Interviewer: The target is a KOW domain-containing protein from Eubacteriales: MDIGDRVTITNYGHIDNKNVRSRDKGTIVDIVEFKGMYSICVEVDRHIKGHNGNGRGKDGHCVWVSPKTLALEVKKDNKKKRYE

The starting nanobody, numbered sequentially along its chain, is: QVQLVESGGGLVQAGGSLRLSCAASGFTSPILFGYWYRQAPGKEREWVAAIAMMYGSTEYADSVKGRFTISRDNAKNTVYLQMNSLKPEDTAVYYCYVYSGGGYWGQGTQVTVSA

The two are predicted to dock like this:
């Protein structure tokens, strides 16, 4: 997963934003790894009453999630290695 | 002004329990990760537990798994460590550490477990 990747939310049961729904689509705007923990900021396409991704995304559209809640959109013939 | 304040340490008999708190204030970036570390006299500081503050996933060192529980309350910007079934080997200064655009240490709280 890299910044700029298109993703779909696959499981929102552990997401700390009640407006996000399964199959919401978005773009990764930040990836933070520190001391074995990961958090991914997604700018969701629709307004979810979220935040601005610490200035990296559109205000009202951002949410921090686990990598496990995301599915990458399929990229034909040009897959890159996942970073980390 | 960024500040981390640990509390809840003390003296307890083996088999007992303690709950540590780490209250965060003054942060302008979101707190994404919370951690507890500990340092016994003459030893290196060691990792104990971690939590993803925004979605609640947790990780533990093998030595505390099943006995310690890290948790958080985002409304209070606070990280907790529930320590059960304490052993003399758990005696250490316990440090809160958070990631918020950078890493920040608390000043530590002493936990002493008597046999």
């Amino acid at each position: 997963m890299d910044i700029g990747d298109r993703v779909t939310i696959t499981n929102y049961g552990h997401i700390d934003n009640k407006n996000v729904r399964s199959r919401d689509k978005g773009t990764i705007v930040d990836i933070v790894e520190f001391k074995g923990m990961y958090s991914i900021c997604v700018e969701v396409d629709r307004h979810i009453k979220g935040h601005n991704g610490n200035g990296r995304g559109k205000d009202g559209h951002c949410v921090w999630v686990s990598p496990k809640t995301l599915a990458l959109e399929v990229k034909k013939d040009n897959k890159k290695k996942r970073y980390e | 002004q960024v500040q981390l304040v640990e509390s809840g340490g003390g003296l307890v008999q083996a088999g007992g329990s303690l709950r540590l708190s780490c209250a965060a204030s003054g942060f302008t970036s979101p707190i994404l990760f919370g951690y507890w570390y500990r340092q016994a006299p003459g030893k290196e500081r060691e990792w104990v537990a971690a939590i993803a503050m925004m979605y609640g996933s947790t990780e533990y060192a093998d030595s505390v798994k099943g006995r310690f529980t890290i948790s958080r309350d985002n409304a209070k910007n606070t990280v907790y460590l529930q320590m059960n079934s304490l052993k003399p080997e758990d005696t250490a200064v316990y440090y809160c550490y958070v990631y918020s655009g950078g890493g920040y240490w608390g000043q530590g709280t002493q936990v002493t477990v008597s046999a």

Designer: All structures and outcomes here are computed predictions, untested by experiment.

Interviewer: The first round changes binder Ser29 to His and Ile51 to Trp. The original residues just graze target Asn54 and Met37, respectively. Is the pair affinity-enhancing, affinity-reducing or neutral?

Designer: Strongly affinity-reducing, by prediction. No reliable pose emerges, so neither change can be singled out. The starting design remains the parent, the one we build on.

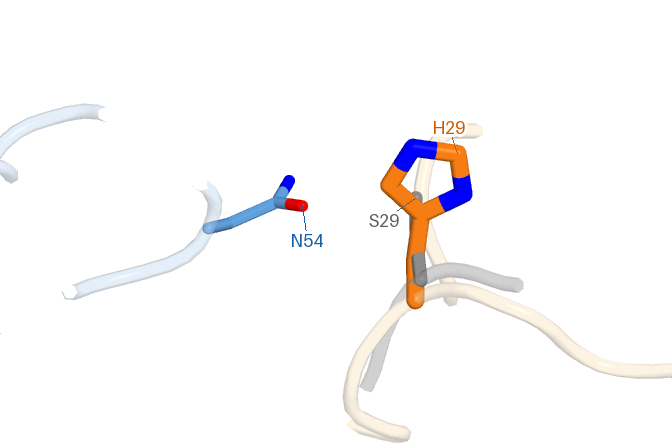
Ser29 to His is overlaid on the parent's pose near target Asn54, with the old side chain gray, the new one orange and target residues blue. The close-ups each come from a single predicted structure, whose polar contacts are dashed; a bond that most other predictions lack is treated as absent in the text.

Interviewer: Next come Pro30 to His and Tyr55 to Lys. Would swapping the parent for this variant improve our hit?

Designer: Pro30 rests on target Asn54, while Tyr55 hydrogen-bonds to the target's Tyr38 backbone and lies against Ser39, Val65 and Ser66. Replacing both is a large predicted setback, with no trustworthy pose. Losing the ring at 55 may matter, but either change could be responsible.

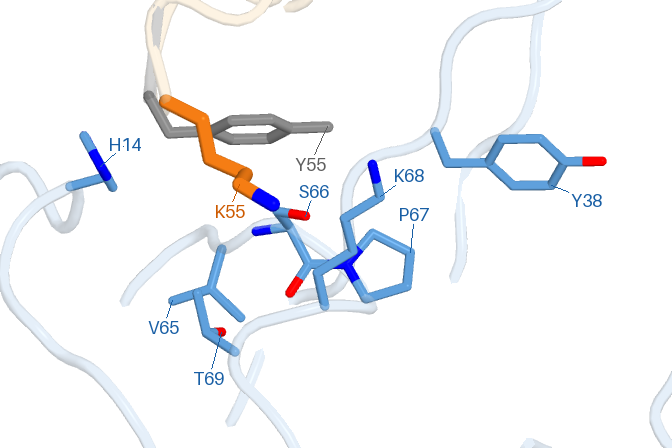
Tyr55 to Lys is overlaid on the parent's pose beside target Tyr38, Val65 and Ser66.

Interviewer: Binder Ala52 only brushes target Met37. Is binding enhanced by Ala52 to Tyr?

Designer: No, predicted binding is diminished. The binder's placement becomes uncertain, perhaps because there is too little room for a ring.

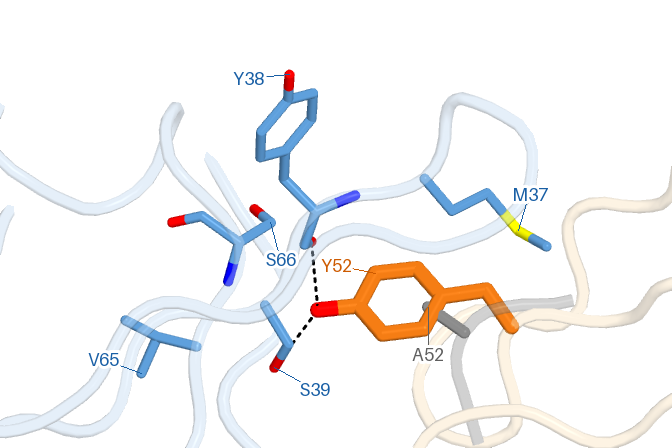
Ala52 to Tyr is shown with target Met37, Tyr38 and Ser39.

Interviewer: Binder Phe33 nestles among target Val32, Phe34, Met37, Tyr38 and Ser39. Where does Phe33 to Ala stand relative to the parent?

Designer: Far behind in predicted binding, and without a dependable pose. A methyl group probably cannot fill the largely hydrophobic space the ring occupies.

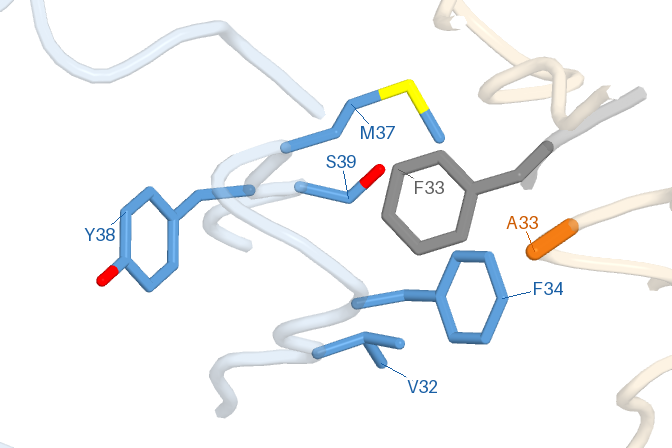
Phe33 to Ala is shown among target Val32, Phe34, Met37, Tyr38 and Ser39.

Interviewer: Would Leu32 to Asp with Ala50 to Val tighten or loosen the grip?

Designer: Leu32 touches target Val32 and Trp64, and Ala50 touches target Met37. The pair is expected to loosen it, and no clear pose results. Burying a charge against nonpolar groups is a plausible cost, as is crowding by valine.

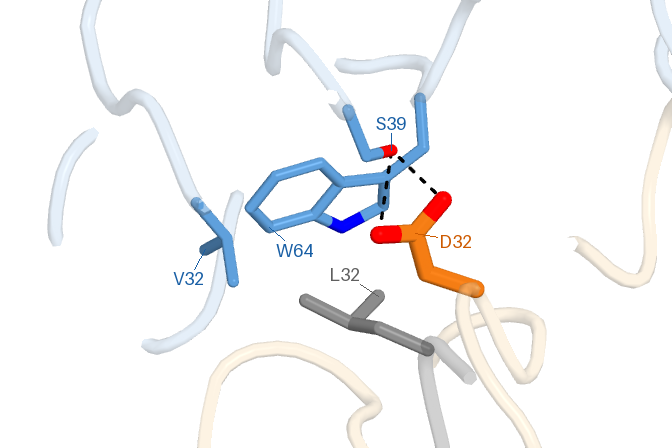
Leu32 to Asp is shown with target Val32, Ser39 and Trp64.

Interviewer: Binder Pro30 sits against target Asn54, and Ile51 hardly reaches target Met37. Characterise the effect of Pro30 to His with Ile51 to Met.

Designer: Very favourable: predicted binding improves greatly, and this becomes the parent. His30 contacts target His51 and Asn54, hydrogen-bonds to Asn54 and Trp64, and also bonds to Asn54 through its backbone. Met51 still only skims Met37. The polar network suggests an explanation, though this round doesn't separate the changes. It also casts suspicion on Lys55 in the earlier pairing.

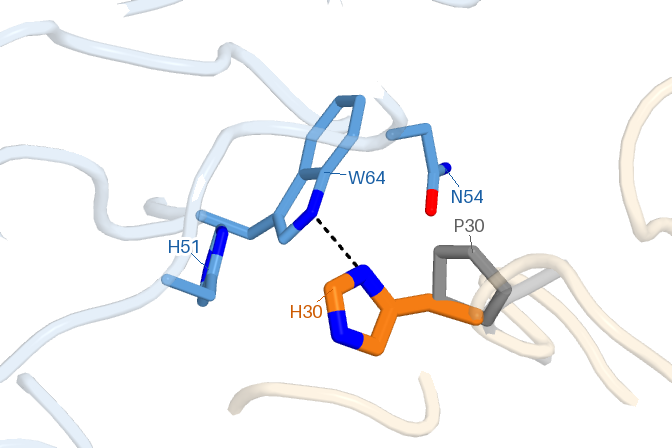
Pro30 to His is shown with target His51, Asn54 and Trp64.

Interviewer: Binder Phe33 occupies the patch around target Val32, Phe34 and Met37. How would you classify Phe33 to Tyr?

Designer: As affinity-reducing, in the prediction. Tyrosine hydrogen-bonds to the target backbone at Val32, Met37 and Ser39, and binder Trp47 gains contacts, but His30 loses its side-chain bonds to target Asn54 and Trp64. Accommodating the hydroxyl may cost more elsewhere than it earns locally.

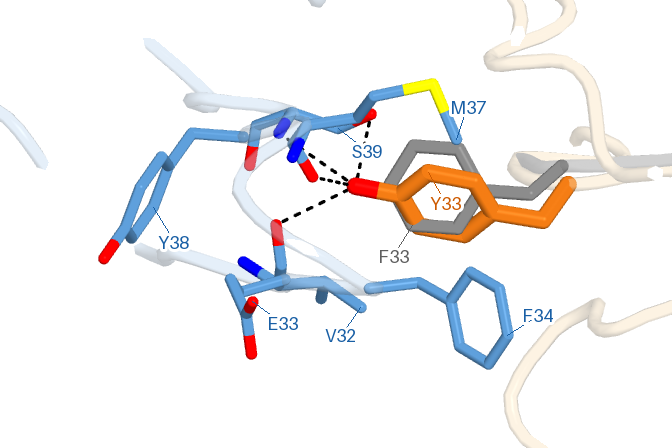
Phe33 to Tyr is shown with target Val32, Glu33, Phe34, Met37 and Ser39.

Interviewer: Binder Ala50 leans on target Met37. Would Ala50 to Pro be an improvement?

Designer: No, a predicted setback. Proline still touches Met37, so the contacts don't explain it. Lacking a backbone NH, it might disturb the nanobody's own strand.

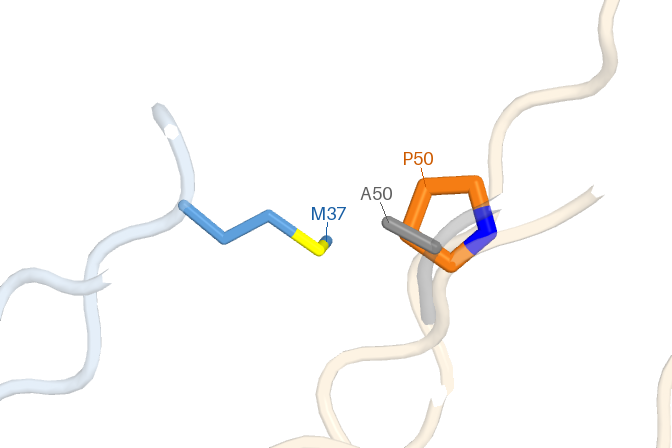
Ala50 to Pro is shown beside target Met37.

Interviewer: Binder Met54 lies against target Trp64. Does Met54 to Tyr enhance binding?

Designer: Yes, modelled binding is enhanced, and Tyr54 joins the parent. Its partner is still Trp64. A flat, rigid ring probably suits the indole better than a flexible chain does.

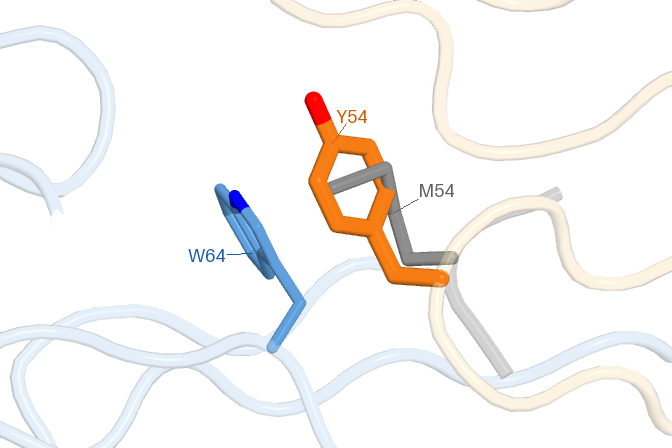
Met54 to Tyr is shown beside target Trp64.

Interviewer: Where does Tyr55 to His stand against that parent?

Designer: Tyr55 bonds to the target's Tyr38 backbone and touches Tyr38, Ser39, Val65 and Ser66. The variant comes out ahead in predicted binding and is carried forward. Histidine keeps the bond and the packing, except against Tyr38. The smaller ring may fit more easily, though the contacts show no obvious gain.

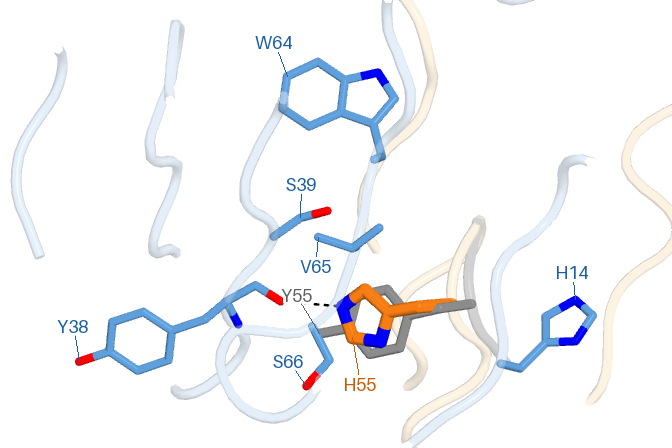
Tyr55 to His is shown with target Tyr38, Ser39, Val65 and Ser66.

Interviewer: Binder Phe33 fills its hydrophobic patch, and His55 holds the target's Tyr38 backbone. Would Phe33 to Ile with His55 to Thr tighten or loosen the grip?

Designer: Loosen it greatly, by prediction. Ile33 reaches only target Val32, and Thr55 keeps only Val65 and Ser66. Binder Tyr35 also loses its bond to the target's Phe34 backbone, and His30 one to Asn54. Despite some new contacts elsewhere, these short, branched side chains seem unable to replace both rings.

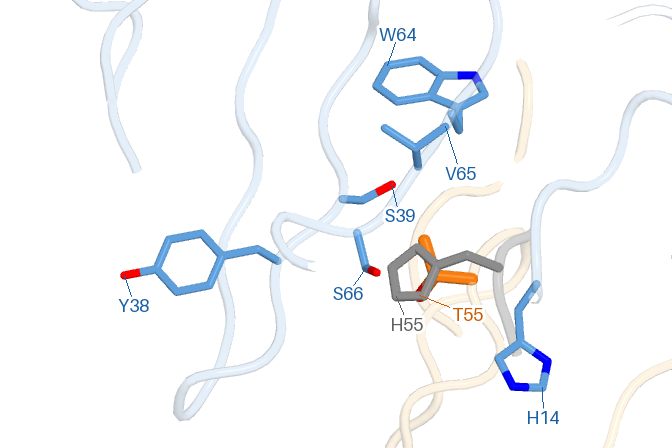
His55 to Thr is shown with target Tyr38, Ser39, Val65 and Ser66.

Interviewer: Characterise His55 to Val together with Ser57 to Tyr.

Designer: His55 has that backbone bond, while Ser57 lightly brushes target Met37 and Ser66. The effect is unfavourable: computed binding suffers. Val55 retains target Val65 and Ser66 but loses Ser39 and the Tyr38 bond, and Tyr57 settles against Met37. The lost bond is a plausible cause, though Tyr57 could contribute.

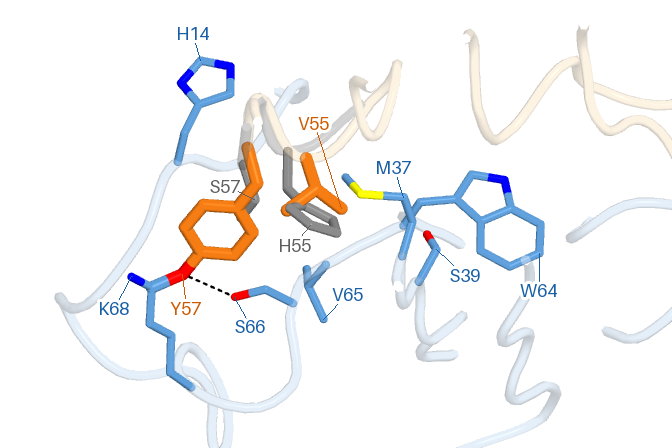
His55 to Val and Ser57 to Tyr are shown with target Met37, Ser39, Val65 and Ser66.

Interviewer: Binder His30 touches target His51 and bonds to Asn54 and Trp64. How do you classify the reversal, His30 to Pro?

Designer: Predicted to be affinity-reducing. Proline keeps only its packing against Asn54. This isolates a contribution from His30, probably through hydrogen bonds that proline cannot supply.

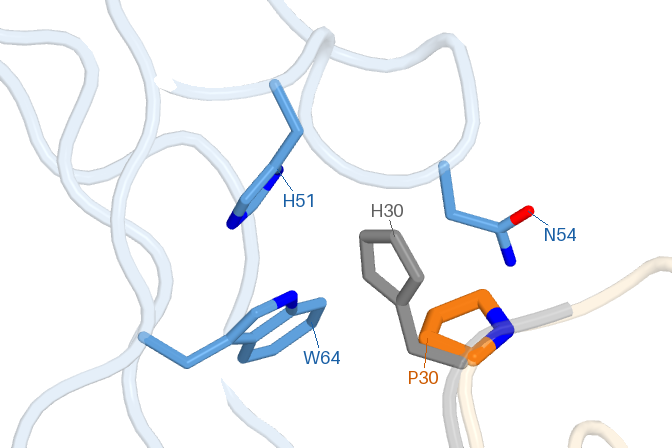
His30 to Pro is shown with target His51, Asn54 and Trp64.

Interviewer: Binder Glu59 scarcely meets target Met37. Would Glu59 to Lys improve our hit?

Designer: No, it's predicted to be a lateral change, so Glu59 stays. Lysine lies along Met37 and bonds to the target's Gly36 backbone. Restraining such a flexible side chain may cancel that gain.

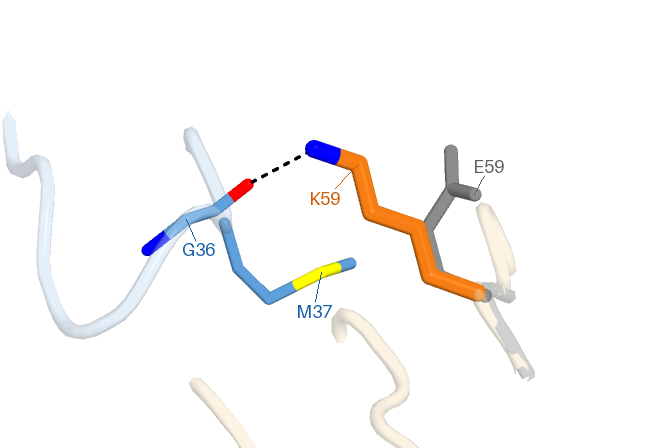
Glu59 to Lys is shown with target Gly36 and Met37.

Interviewer: Is binding enhanced by Met51 to Ile with His55 to Gly?

Designer: Met51 grazes target Met37, and His55 engages target Tyr38, Ser39, Val65 and Ser66. With both changed, predicted binding is diminished. Ile51 is just as peripheral, while Gly55 trades the ring's contacts for a backbone bond to target Asp16. Losing the ring seems the likelier cause.

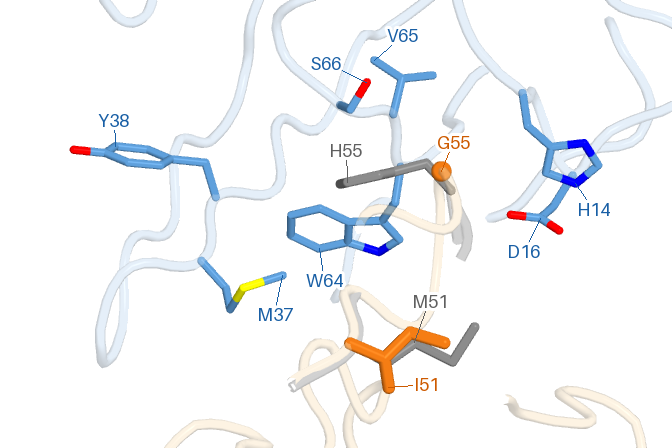
His55 to Gly and Met51 to Ile are shown with target Asp16, Met37, Tyr38, Val65 and Ser66.

Interviewer: Binder Leu32 spans target Val32 and Trp64. Where does Leu32 to Gly stand?

Designer: Far behind the parent in modelled binding. Glycine makes a backbone bond to target Ser39, but the binder shifts and His30 loses its hold on target Asn54. Leucine's bulk probably helps set the whole pose.

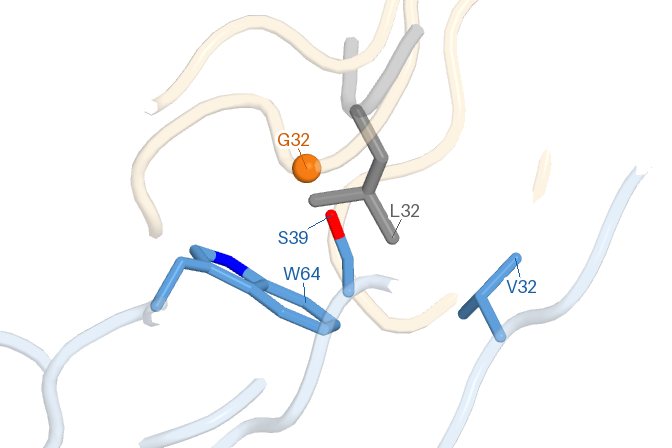
Leu32 to Gly is shown with target Val32, Ser39 and Trp64.

Interviewer: Which design is best overall?

Designer: The one carrying Pro30 to His, Ile51 to Met, Met54 to Tyr and Tyr55 to His. It is predicted to bind far better than the start, with a confidently modelled interface: QVQLVESGGGLVQAGGSLRLSCAASGFTSHILFGYWYRQAPGKEREWVAAMAMYHGSTEYADSVKGRFTISRDNAKNTVYLQMNSLKPEDTAVYYCYVYSGGGYWGQGTQVTVSA

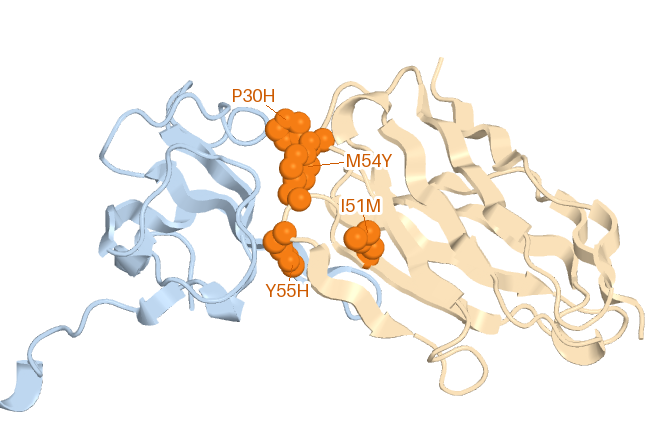
The final complex is shown with the target pale blue, the binder pale orange and side chains that differ from the start as orange spheres.

Interviewer: What does this target want from a binder?

Designer: The predictions favor hydrophobic packing edged with hydrogen bonds. Binder Leu32 and Phe33 supply nonpolar bulk over target Val32, Phe34, Met37 and Trp64. Histidine at 30 bonds to target Asn54 and Trp64, an aromatic ring at 54 suits Trp64, and a compact polar ring at 55 reaches the Tyr38 backbone.

Binder Tyr35, Tyr97 and Tyr99 gather around target Phe34, and framework Asn74 bonds to target Asp16, though none of these is varied. Met51's own contribution remains unresolved.

The predictions also favor keeping alanine at 50 and 52, and avoiding glycine or probably a charge at 32, a smaller or hydroxylated side chain at 33, and ringless residues at 55, although those appear only in paired changes. New hydrogen bonds look most useful when they leave the existing contacts intact.